# A minibinder against a bacterial nucleotidyltransferase family protein

Target sequence: MRPSSRVAQVCQLLNAEEARYLVVGAIAMQLWGTTRATRDIDILIDPTLENADRVLRALGHLPVGVAAEFTAADIVSRGVTMIGDTPNVDILTRAWNLQWCDAERDIAVFTIDGVAVPTVSLRSLIESKRTGRLQDLADIQVLEELQRLAGKP

Starting minibinder sequence: QLGEFGEELFRPEKRSIAELSRIIALHEFILRVVPGGYSPDELALNRRRLAQMKRVRAEKLAQ

Folding the sequences together gives this model.
Amino acid sequence: MRPSSRVAQVCQLLNAEEARYLVVGAIAMQLWGTTRATRDIDILIDPTLENADRVLRALGHLPVGVAAEFTAADIVSRGVTMIGDTPNVDILTRAWNLQWCDAERDIAVFTIDGVAVPTVSLRSLIESKRTGRLQDLADIQVLEELQRLAGKP
Amino acid sequence: QLGEFGEELFRPEKRSIAELSRIIALHEFILRVVPGGYSPDELALNRRRLAQMKRVRAEKLAQ
């Protein structure tokens, strides 16, 4: 059955190809419980050619088929590749200071419409926000408060 | 309009009382300190969701 959530729809496609990815950015912020506007789904991926190919195959099932315009080499050679489909999906091989090898060691998995949504931990999300930009500094402030609330003595 | 995914992911009825209480406190913090980078529309959405979560928590506590 097709999930009603577009985040779940994208993750279902990725999961079917056994892609290695983690939801980051504003969607991760929302999954952890904050309210942040976004029009994009950001995913951090294992930056191997084999995995990039799995990601592109999965996203090739989106309605417009924009992923067909890219190769696995395109993905791994860039920090960000924007797949302007419906929904928009941004493929990141590095989320600022956050790399796949660190992020995969500590993840959260949410369930949305019966679909597993692998997501960066709060610690990793904070690390991905260390950009110096005002909005990202505000996000760190919010995420650190969430950590404090979750870790009550 | 605010981001198109927000309503799909915001499901307070499916969260525990403990989880709701943490998220409620977080929204109260955001509205109190007003972190940089929050637009008036995002703050308004935060206020609306805070009220919704408080109603849902009250309903869960009454059961």
């Amino acid at each position: 059955m097709r999930p009603s959530s577009r985040v779940a729809q994208v993750c279902q496609l990725l999961n079917a190809e056994e892609a290695r990815y983690l939801v980051v950015g504003a969607i991760a912020m929302q999954l952890w419980g904050t309210t942040r506007a976004t029009r994009d789904i950001d995913i951090l991926i294992d930056p191997t050619l084999e995995n990039a190919d799995r990601v592109l195959r999965a996203l090739g099932h989106l309605p417009v088929g924009v992923a067909a315009e890219f190769t696995a080499a395109d993905i791994v050679s860039r920090g960000v590749t924007m797949i302007g489909d419906t929904p928009n999906v941004d493929i990141l091989t590095r989320a600022w200071n956050l790399q796949w090898c660190d992020a995969e060691r500590d993840i959260a998995v949410f369930t949305i419409d019966g679909v597993a949504v692998p997501t960066v931990s709060l610690r990793s999300l904070i690390e991905s926000k260390r950009t110096g930009r005002l909005q990202d500094l505000a996000d760190i402030q919010v995420l650190e408060e969430l950590q404090r609330l979750a870790g009550k003595p | 309009q605010l981001g198109e995914f927000g309503e799909e992911l915001f499901r307070p009825e499916k969260r525990s009382i403990a989880e709701l209480s943490r998220i409620i406190a977080l929204h109260e913090f955001i509205l109190r300190v007003v972190p940089g980078g929050y637009s008036p529309d995002e703050l308004a959405l935060n206020r609306r969701r805070l009220a919704q979560m408080k109603r849902v928590r009250a309903e869960k506590l009454a059961q």

The site on this nucleotidyltransferase family protein has three parts. The binder's first helix meets a hydrophobic patch around target V7, I27, L31 and I41, bordered by target R6. Its second helix lies along the target helix bearing V142, L146 and L149. Its third helix and the preceding loop face the target loop around T35 and R36.

All structures and outcomes here are computed rather than measured, with effects on binding inferred from how the modelled interfaces score. Each variant is made from the running best, initially the starting design. Residues belong to the binder unless marked as the target's.

## E8Q, H27L and G36Y

Together, E8Q, H27L and G36Y are predicted to weaken binding greatly, and the starting design stays. The variant has no reliable placement, so only the old contacts offer clues. In the first helix, glutamine removes the charge that E8 pairs with target R6. In the second, leucine cannot reproduce the hydrogen bond from H27 to target T35. Tyrosine also adds bulk to a loop near target L134 and A138.

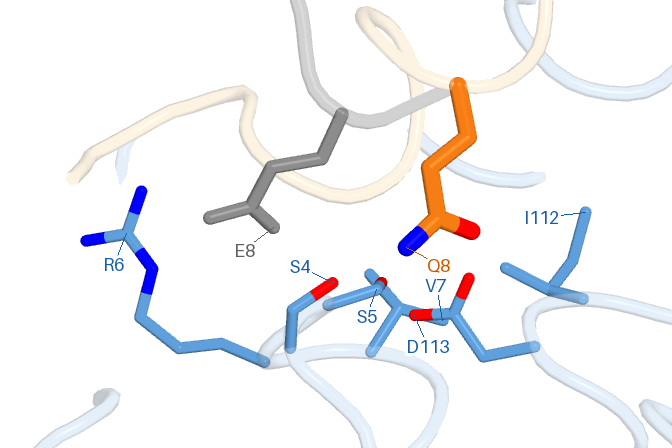
E8Q laid onto the earlier pose near target S5 and R6, with the old side chain gray, the new one orange and target residues blue. In every panel, a dashed line is a polar contact in that particular model; a bond that most other predictions lack is treated as absent in the text.

## G3Y, L9I, G37R and Y38Q

Predicted affinity is lower with G3Y, L9I, G37R and Y38Q, and none is kept. In the first helix, I9 retains target Q30 and L31 but loses target V7, I27 and I112, perhaps because it branches closer to the backbone than leucine. In the loop, Q38 gives up tyrosine's contacts with target R36 and V142, and R37 finds no lasting partner. The salt bridge from E42 to target R36 also disappears, although Y3 now rests against target R36 and A37.

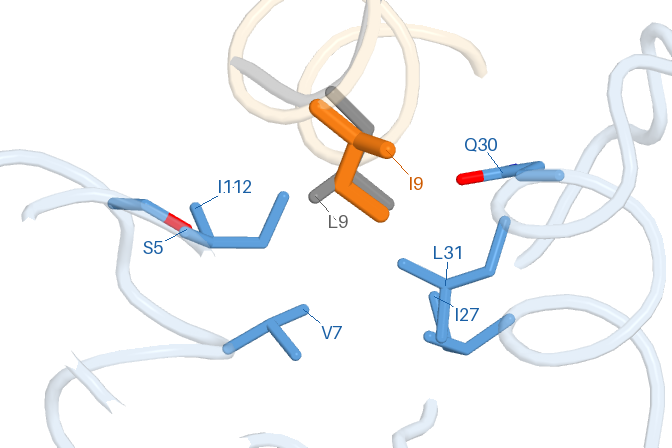
L9I among target V7, I27, Q30, L31 and I112.

## E8H, R15I, G37E and R49T

The variant carrying E8H, R15I, G37E and R49T scores far below the starting design and is dropped. It cannot be positioned with confidence. The edits remove the acid facing target R6 and shorten the third-helix side chain that hydrogen-bonds to target T35. Loop residues R15 and G37 only graze the target, so their part is harder to judge.

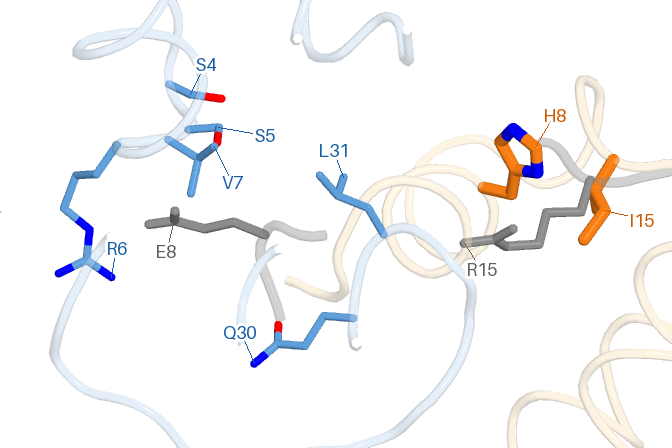
E8H and R15I superposed on the earlier pose near target R6, Q30 and L31.

## E8H, R22V and V33Y

Combining E8H, R22V and V33Y is predicted to strengthen binding, giving a new running best. H8 lies against target S4 and S5, surrendering the salt bridge and hydrogen bond to target R6. In the second helix, V22 keeps target L149 but loses target A150, while Y33 has no stable partner. Nearby, F29 gains target V142 and V34 gains target Q141, although F5 and L9 lose some packing. Better seating of the second helix may outweigh these losses, but no single edit can be credited.

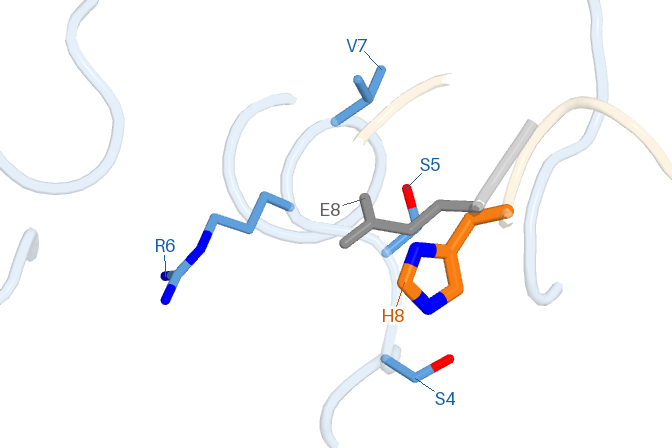
E8H beside target S4, S5, R6 and V7.

## F29H, I30R and R49D

With F29H, I30R and R49D, predicted binding is much weaker, and the edits are discarded. No dependable pose emerges. F29 and I30 both cover target V142 in the running best, and polar or charged replacements probably suit that nonpolar side chain poorly. Aspartate also lacks the reach and hydrogen-bond donors that R49 offers target T35.

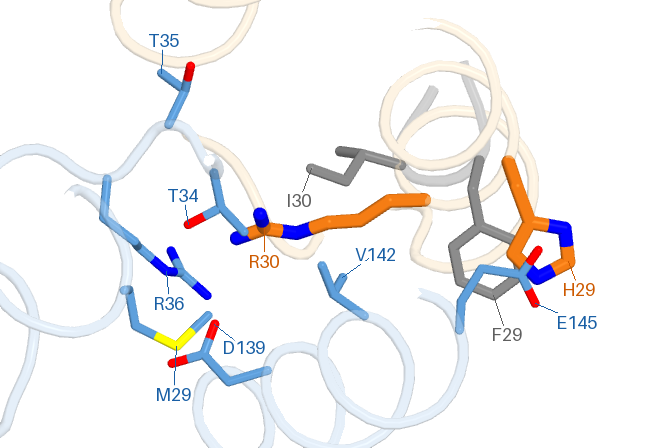
I30R and F29H placed on the earlier pose near target T34, V142 and E145.

## H27F, F29L and G37Q

A variant with H27F, F29L and G37Q is predicted to bind far worse and is not retained. Its placement is uncertain. Phenylalanine lacks the ring nitrogens that allow H27 to hydrogen-bond with target T35, and leucine offers the target helix less surface than F29. Glutamine may restrict the loop where G37 makes a backbone hydrogen bond to target R36.

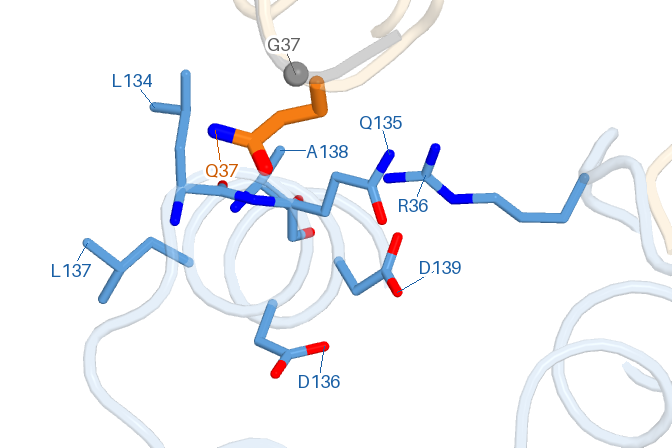
G37Q overlaid on the earlier pose near target R36, L134 and Q135.

## L2M, V34L and Y38R

Predicted affinity is much lower after L2M, V34L and Y38R, so the running best stands. M2 and L34 preserve the contacts with target A37 and Q141, respectively. R38, however, abandons tyrosine's packing against target R36, and the neighbouring G37 hydrogen bond is lost. F29 also loses target Q141 and V142. An aromatic ring can lie against an arginine, whereas a second positive charge may be repelled.

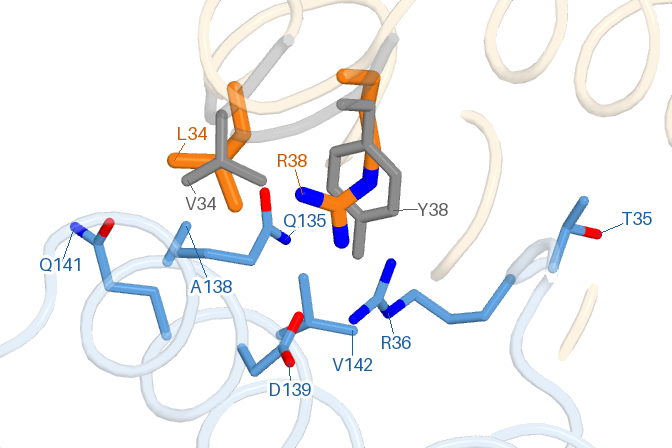
Y38R and V34L with target R36, D139, Q141 and V142.

## F5N, L26W and R49T

The edits F5N, L26W and R49T are predicted to weaken binding sharply and are set aside. F5, in the first helix, nestles among target residues including V7, I27, I41 and P87; the small, polar N5 holds none of them. In the second helix, W26 keeps target V142, touches target T34 and hydrogen-bonds to the backbone of target A138, but leaves target E145 and L146. T49 touches target T35 without a hydrogen bond. The whole binder shifts, plausibly because one patch is vacated and another crowded.

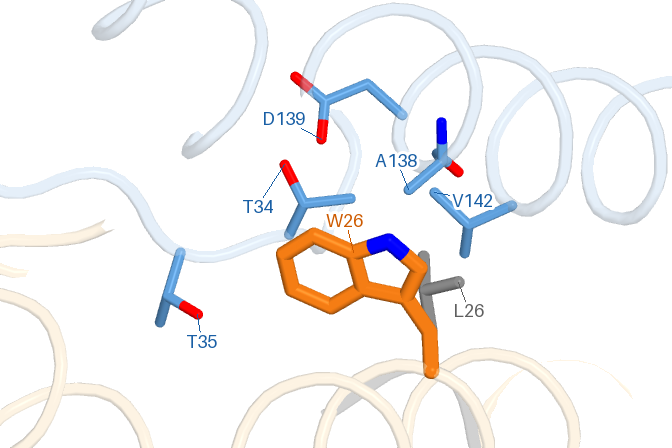
L26W near target T34, A138 and V142, with the old binder laid onto the new pose.

## F5I, L9P and R49V

The combination of F5I, L9P and R49V scores far below the running best and goes no further. The complex is too uncertain to show new contacts. Isoleucine is hydrophobic but may not fill the space of the F5 ring. Proline may distort the first helix where L9 meets target L31 and I112, and valine's side chain cannot hydrogen-bond to target T35.

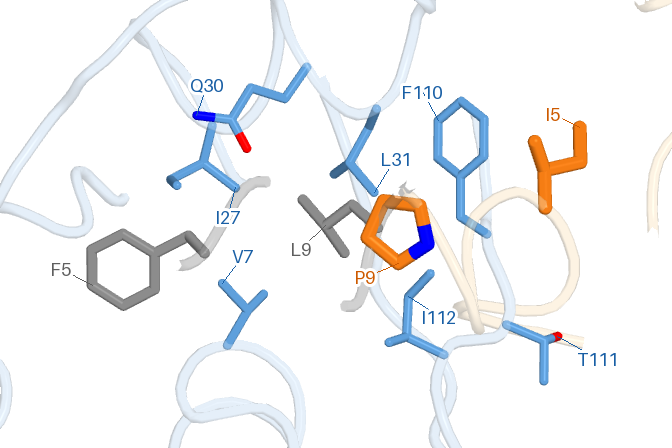
F5I and L9P mapped onto the earlier pose near target V7, I27, L31 and I112.

## H8L, G37D and Y38D

Predicted binding is far weaker with H8L, G37D and Y38D, and all are dropped. No trustworthy pose is found. Acids near target R36 might seem complementary, but they replace a flexible glycine and an aromatic ring that already engage it, so loop shape may matter more than charge. Leucine meanwhile brings a nonpolar side chain to the position facing target S4 and S5.

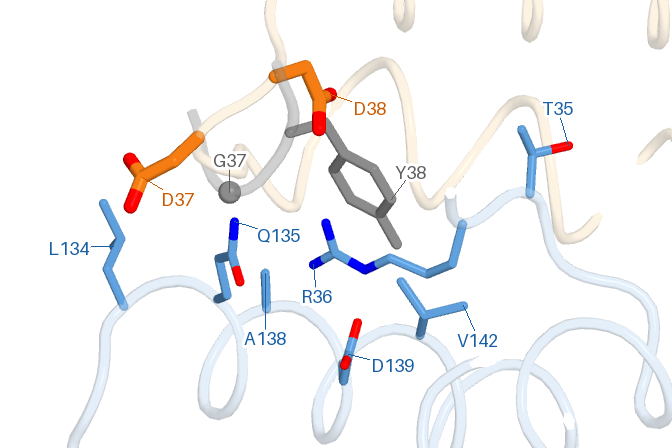
Y38D and G37D laid onto the earlier pose near target R36, Q135 and D139.

## L2P, Y33V and G37S

L2P, Y33V and G37S leave predicted affinity about the same, and the running best is unchanged. Near the N terminus, P2 loses the contact with target A37. V33 only brushes target Q141, and the level outcome suggests that tyrosine is not essential there. S37 preserves the backbone hydrogen bond to target R36, so a small side chain appears to fit. Elsewhere, N46 gains packing against target T35 as R49 loses its hydrogen bond to it.

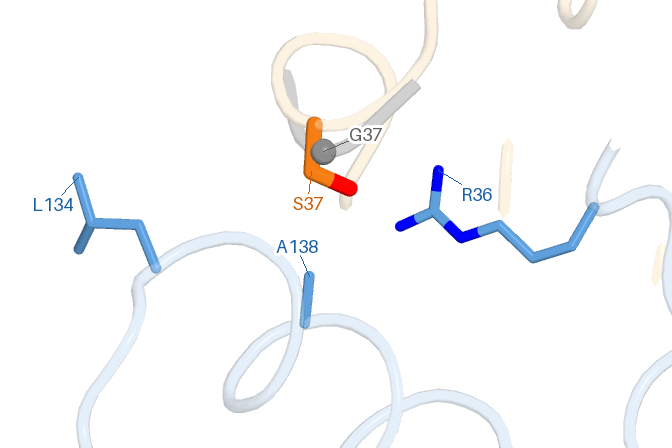
G37S beside target R36, L134 and A138.

## L2P, H8E, V22I and I23L

With L2P, H8E, V22I and I23L, the design is predicted to bind better and becomes the running best. Restored E8 trades contact with target S4 for a hydrogen bond to the backbone of target R6, while L9 regains target V7 and I27. In the second helix, I22 reaches target A150 as well as L149, and L23 settles against target G33. P2 has no persistent contact. Closer packing along both helices is a plausible shared cause.

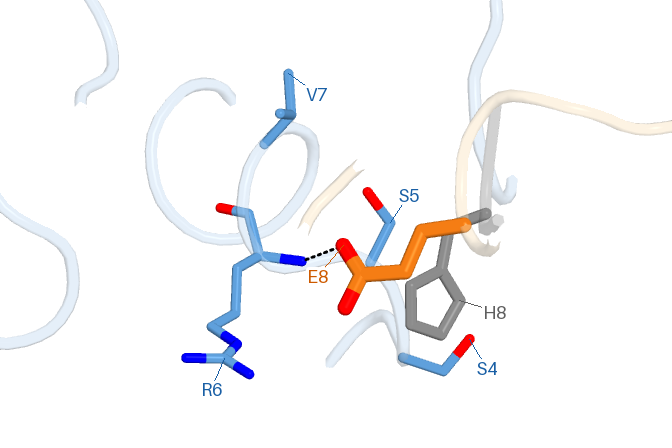
H8E next to target S4, S5, R6 and V7.

## G3T, G6A and R49Q

Predicted affinity is higher with G3T, G6A and R49Q, and all are carried forward. Where G6 only skims target Q30, A6 packs against it and makes a backbone hydrogen bond. T3 itself makes little contact, but adjacent P2 now forms a backbone-to-backbone hydrogen bond with target T38 and rests on target R39. Replacing flexible glycines may steady the first helix. The gain comes even though Q49 gives up arginine's hydrogen bond to target T35.

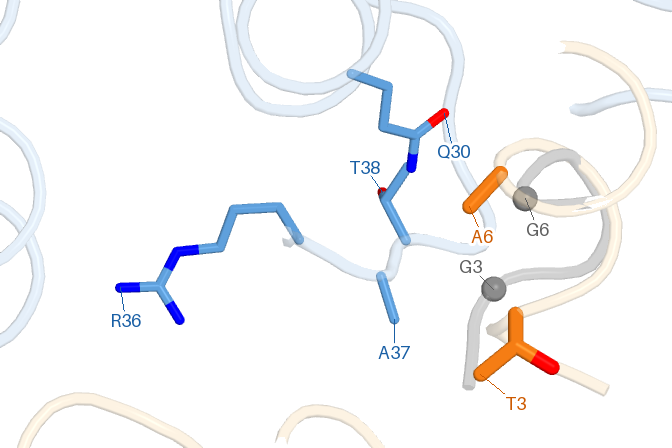
G6A and G3T near target Q30, A37 and T38.

## F5M, F29S and L45F

Introducing F5M, F29S and L45F is predicted to weaken binding greatly, and the variant is rejected. M5 keeps much of phenylalanine's neighbourhood but loses target V7 and P87. S29 no longer covers target V142 and scarcely reaches target E145. In the third helix, F45 only grazes target T35, against which leucine packs. Thinner packing across the site probably contributes.

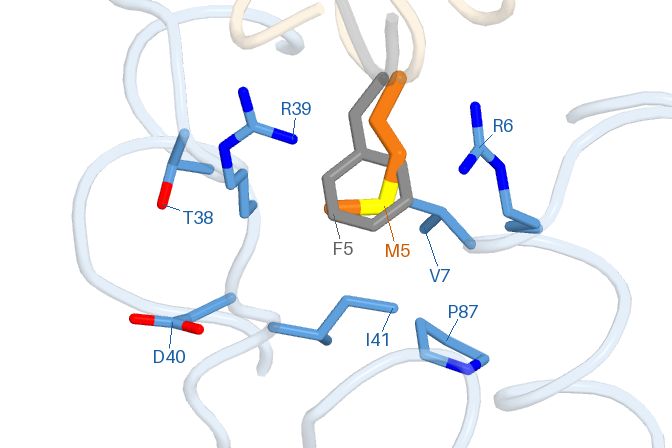
F5M among target R6, V7, I41 and P87.

## T3S, E42S and L45M

The variant with T3S, E42S and L45M scores below the running best and is not kept. In the third helix, S42 retains the hydrogen bond to the backbone of target A37 but loses glutamate's packing and its salt bridge with target R36. M45 extends from target T35 to R36 and A37, while S3 remains peripheral. The lost charge pair is a likely cost that the broader methionine contact does not repay.

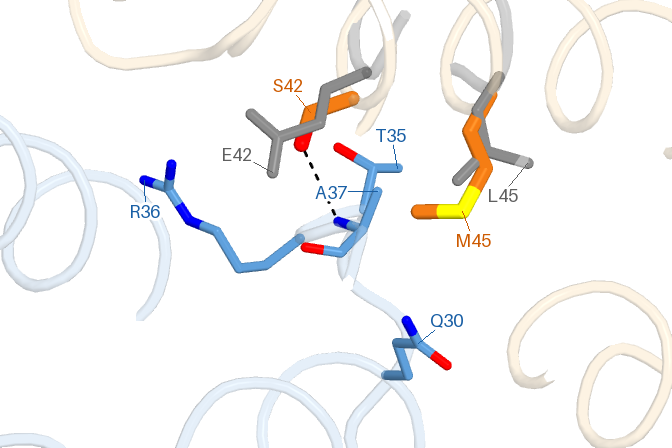
E42S and L45M facing target T35, R36 and A37.

## E4W, F29R and Y38N

After E4W, F29R and Y38N, predicted binding is much weaker, and the running best holds. In the first helix, W4 exchanges a salt bridge with target R6 for packing along target A37, T38 and R39, while P2 loses its backbone hydrogen bond. R29 leaves target V142 and forms no salt bridge with nearby target E145. N38 hardly reaches target T35 and R36. The new ring apparently cannot make up for those removed elsewhere.

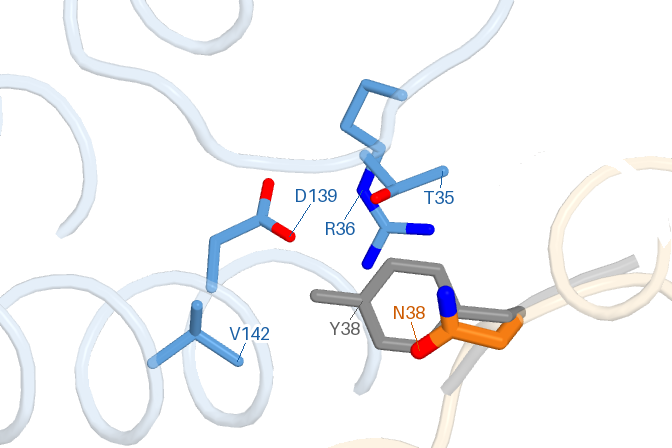
Y38N with target T35, R36, D139 and V142.

## L9T, I22K, L26V and E42M

The design bearing L9T, I22K, L26V and E42M is predicted to bind far worse and is discarded. T9 gains a hydrogen bond to target Q30 but loses target V7 and I112. V26 retains only target L146 from leucine's broad footprint. K22 still lies against target L149 and A150, and M42 keeps its packing without the salt bridge or hydrogen bond. The shortened leucines and missing acid are the likeliest causes.

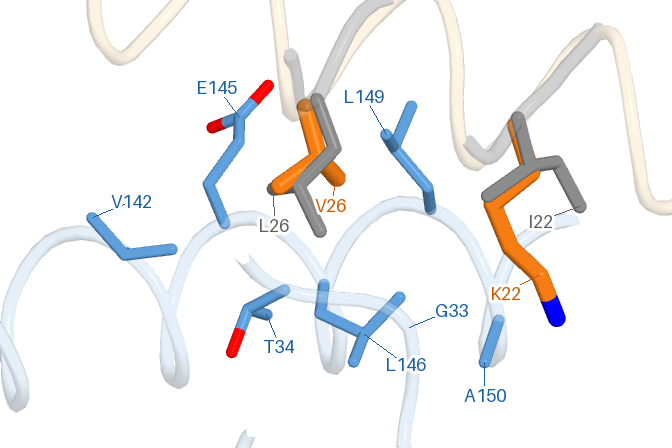
L26V and I22K along target V142, L146, L149 and A150.

## The final design

The overall best is the variant that adds G3T, G6A and R49Q: QPTEFAEELFRPEKRSIAELSILIALHEFILRYVPGGYSPDELALNRRQLAQMKRVRAEKLAQ

It differs from the start by L2P, G3T, G6A, R22I, I23L, V33Y and R49Q. Its predicted binding is far stronger, and its interface is modelled with confidence.

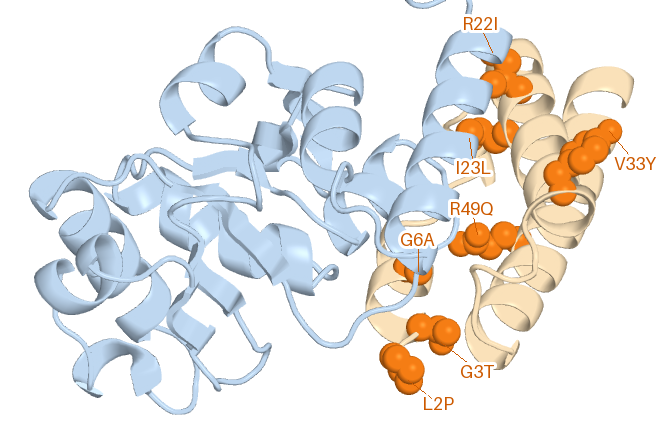
The final complex, with the target pale blue, the binder pale orange and side chains that differ from the start as orange spheres.

## What this target wants from a binder

Because the edits always come in groups, preferences at single positions are inferences. On the first helix, the predictions favor an aromatic F5 and a leucine at position 9 against the hydrophobic patch around target V7. E4 and E8 complement target R6, although histidine is tolerated at position 8. Threonine at position 3 and alanine at position 6 accompany a predicted gain over glycine.

On the second helix, the predictions favor L26 and F29 over target V142 and its neighbours, supported by aliphatic residues at positions 22, 23 and 30. Around target T35 and R36, they favor a hydrogen-bonding H27, a small residue at position 37, an aromatic Y38 and an acidic E42. The hydrogen bond from R49 appears dispensable.

The changes to avoid are those that shrink, reshape or add polarity to the main packing side chains, or that load the loop at positions 37 and 38 with charge. Every variant replacing F5, L9, L26, F29 or Y38 is predicted to bind worse, even when the replacement is itself hydrophobic.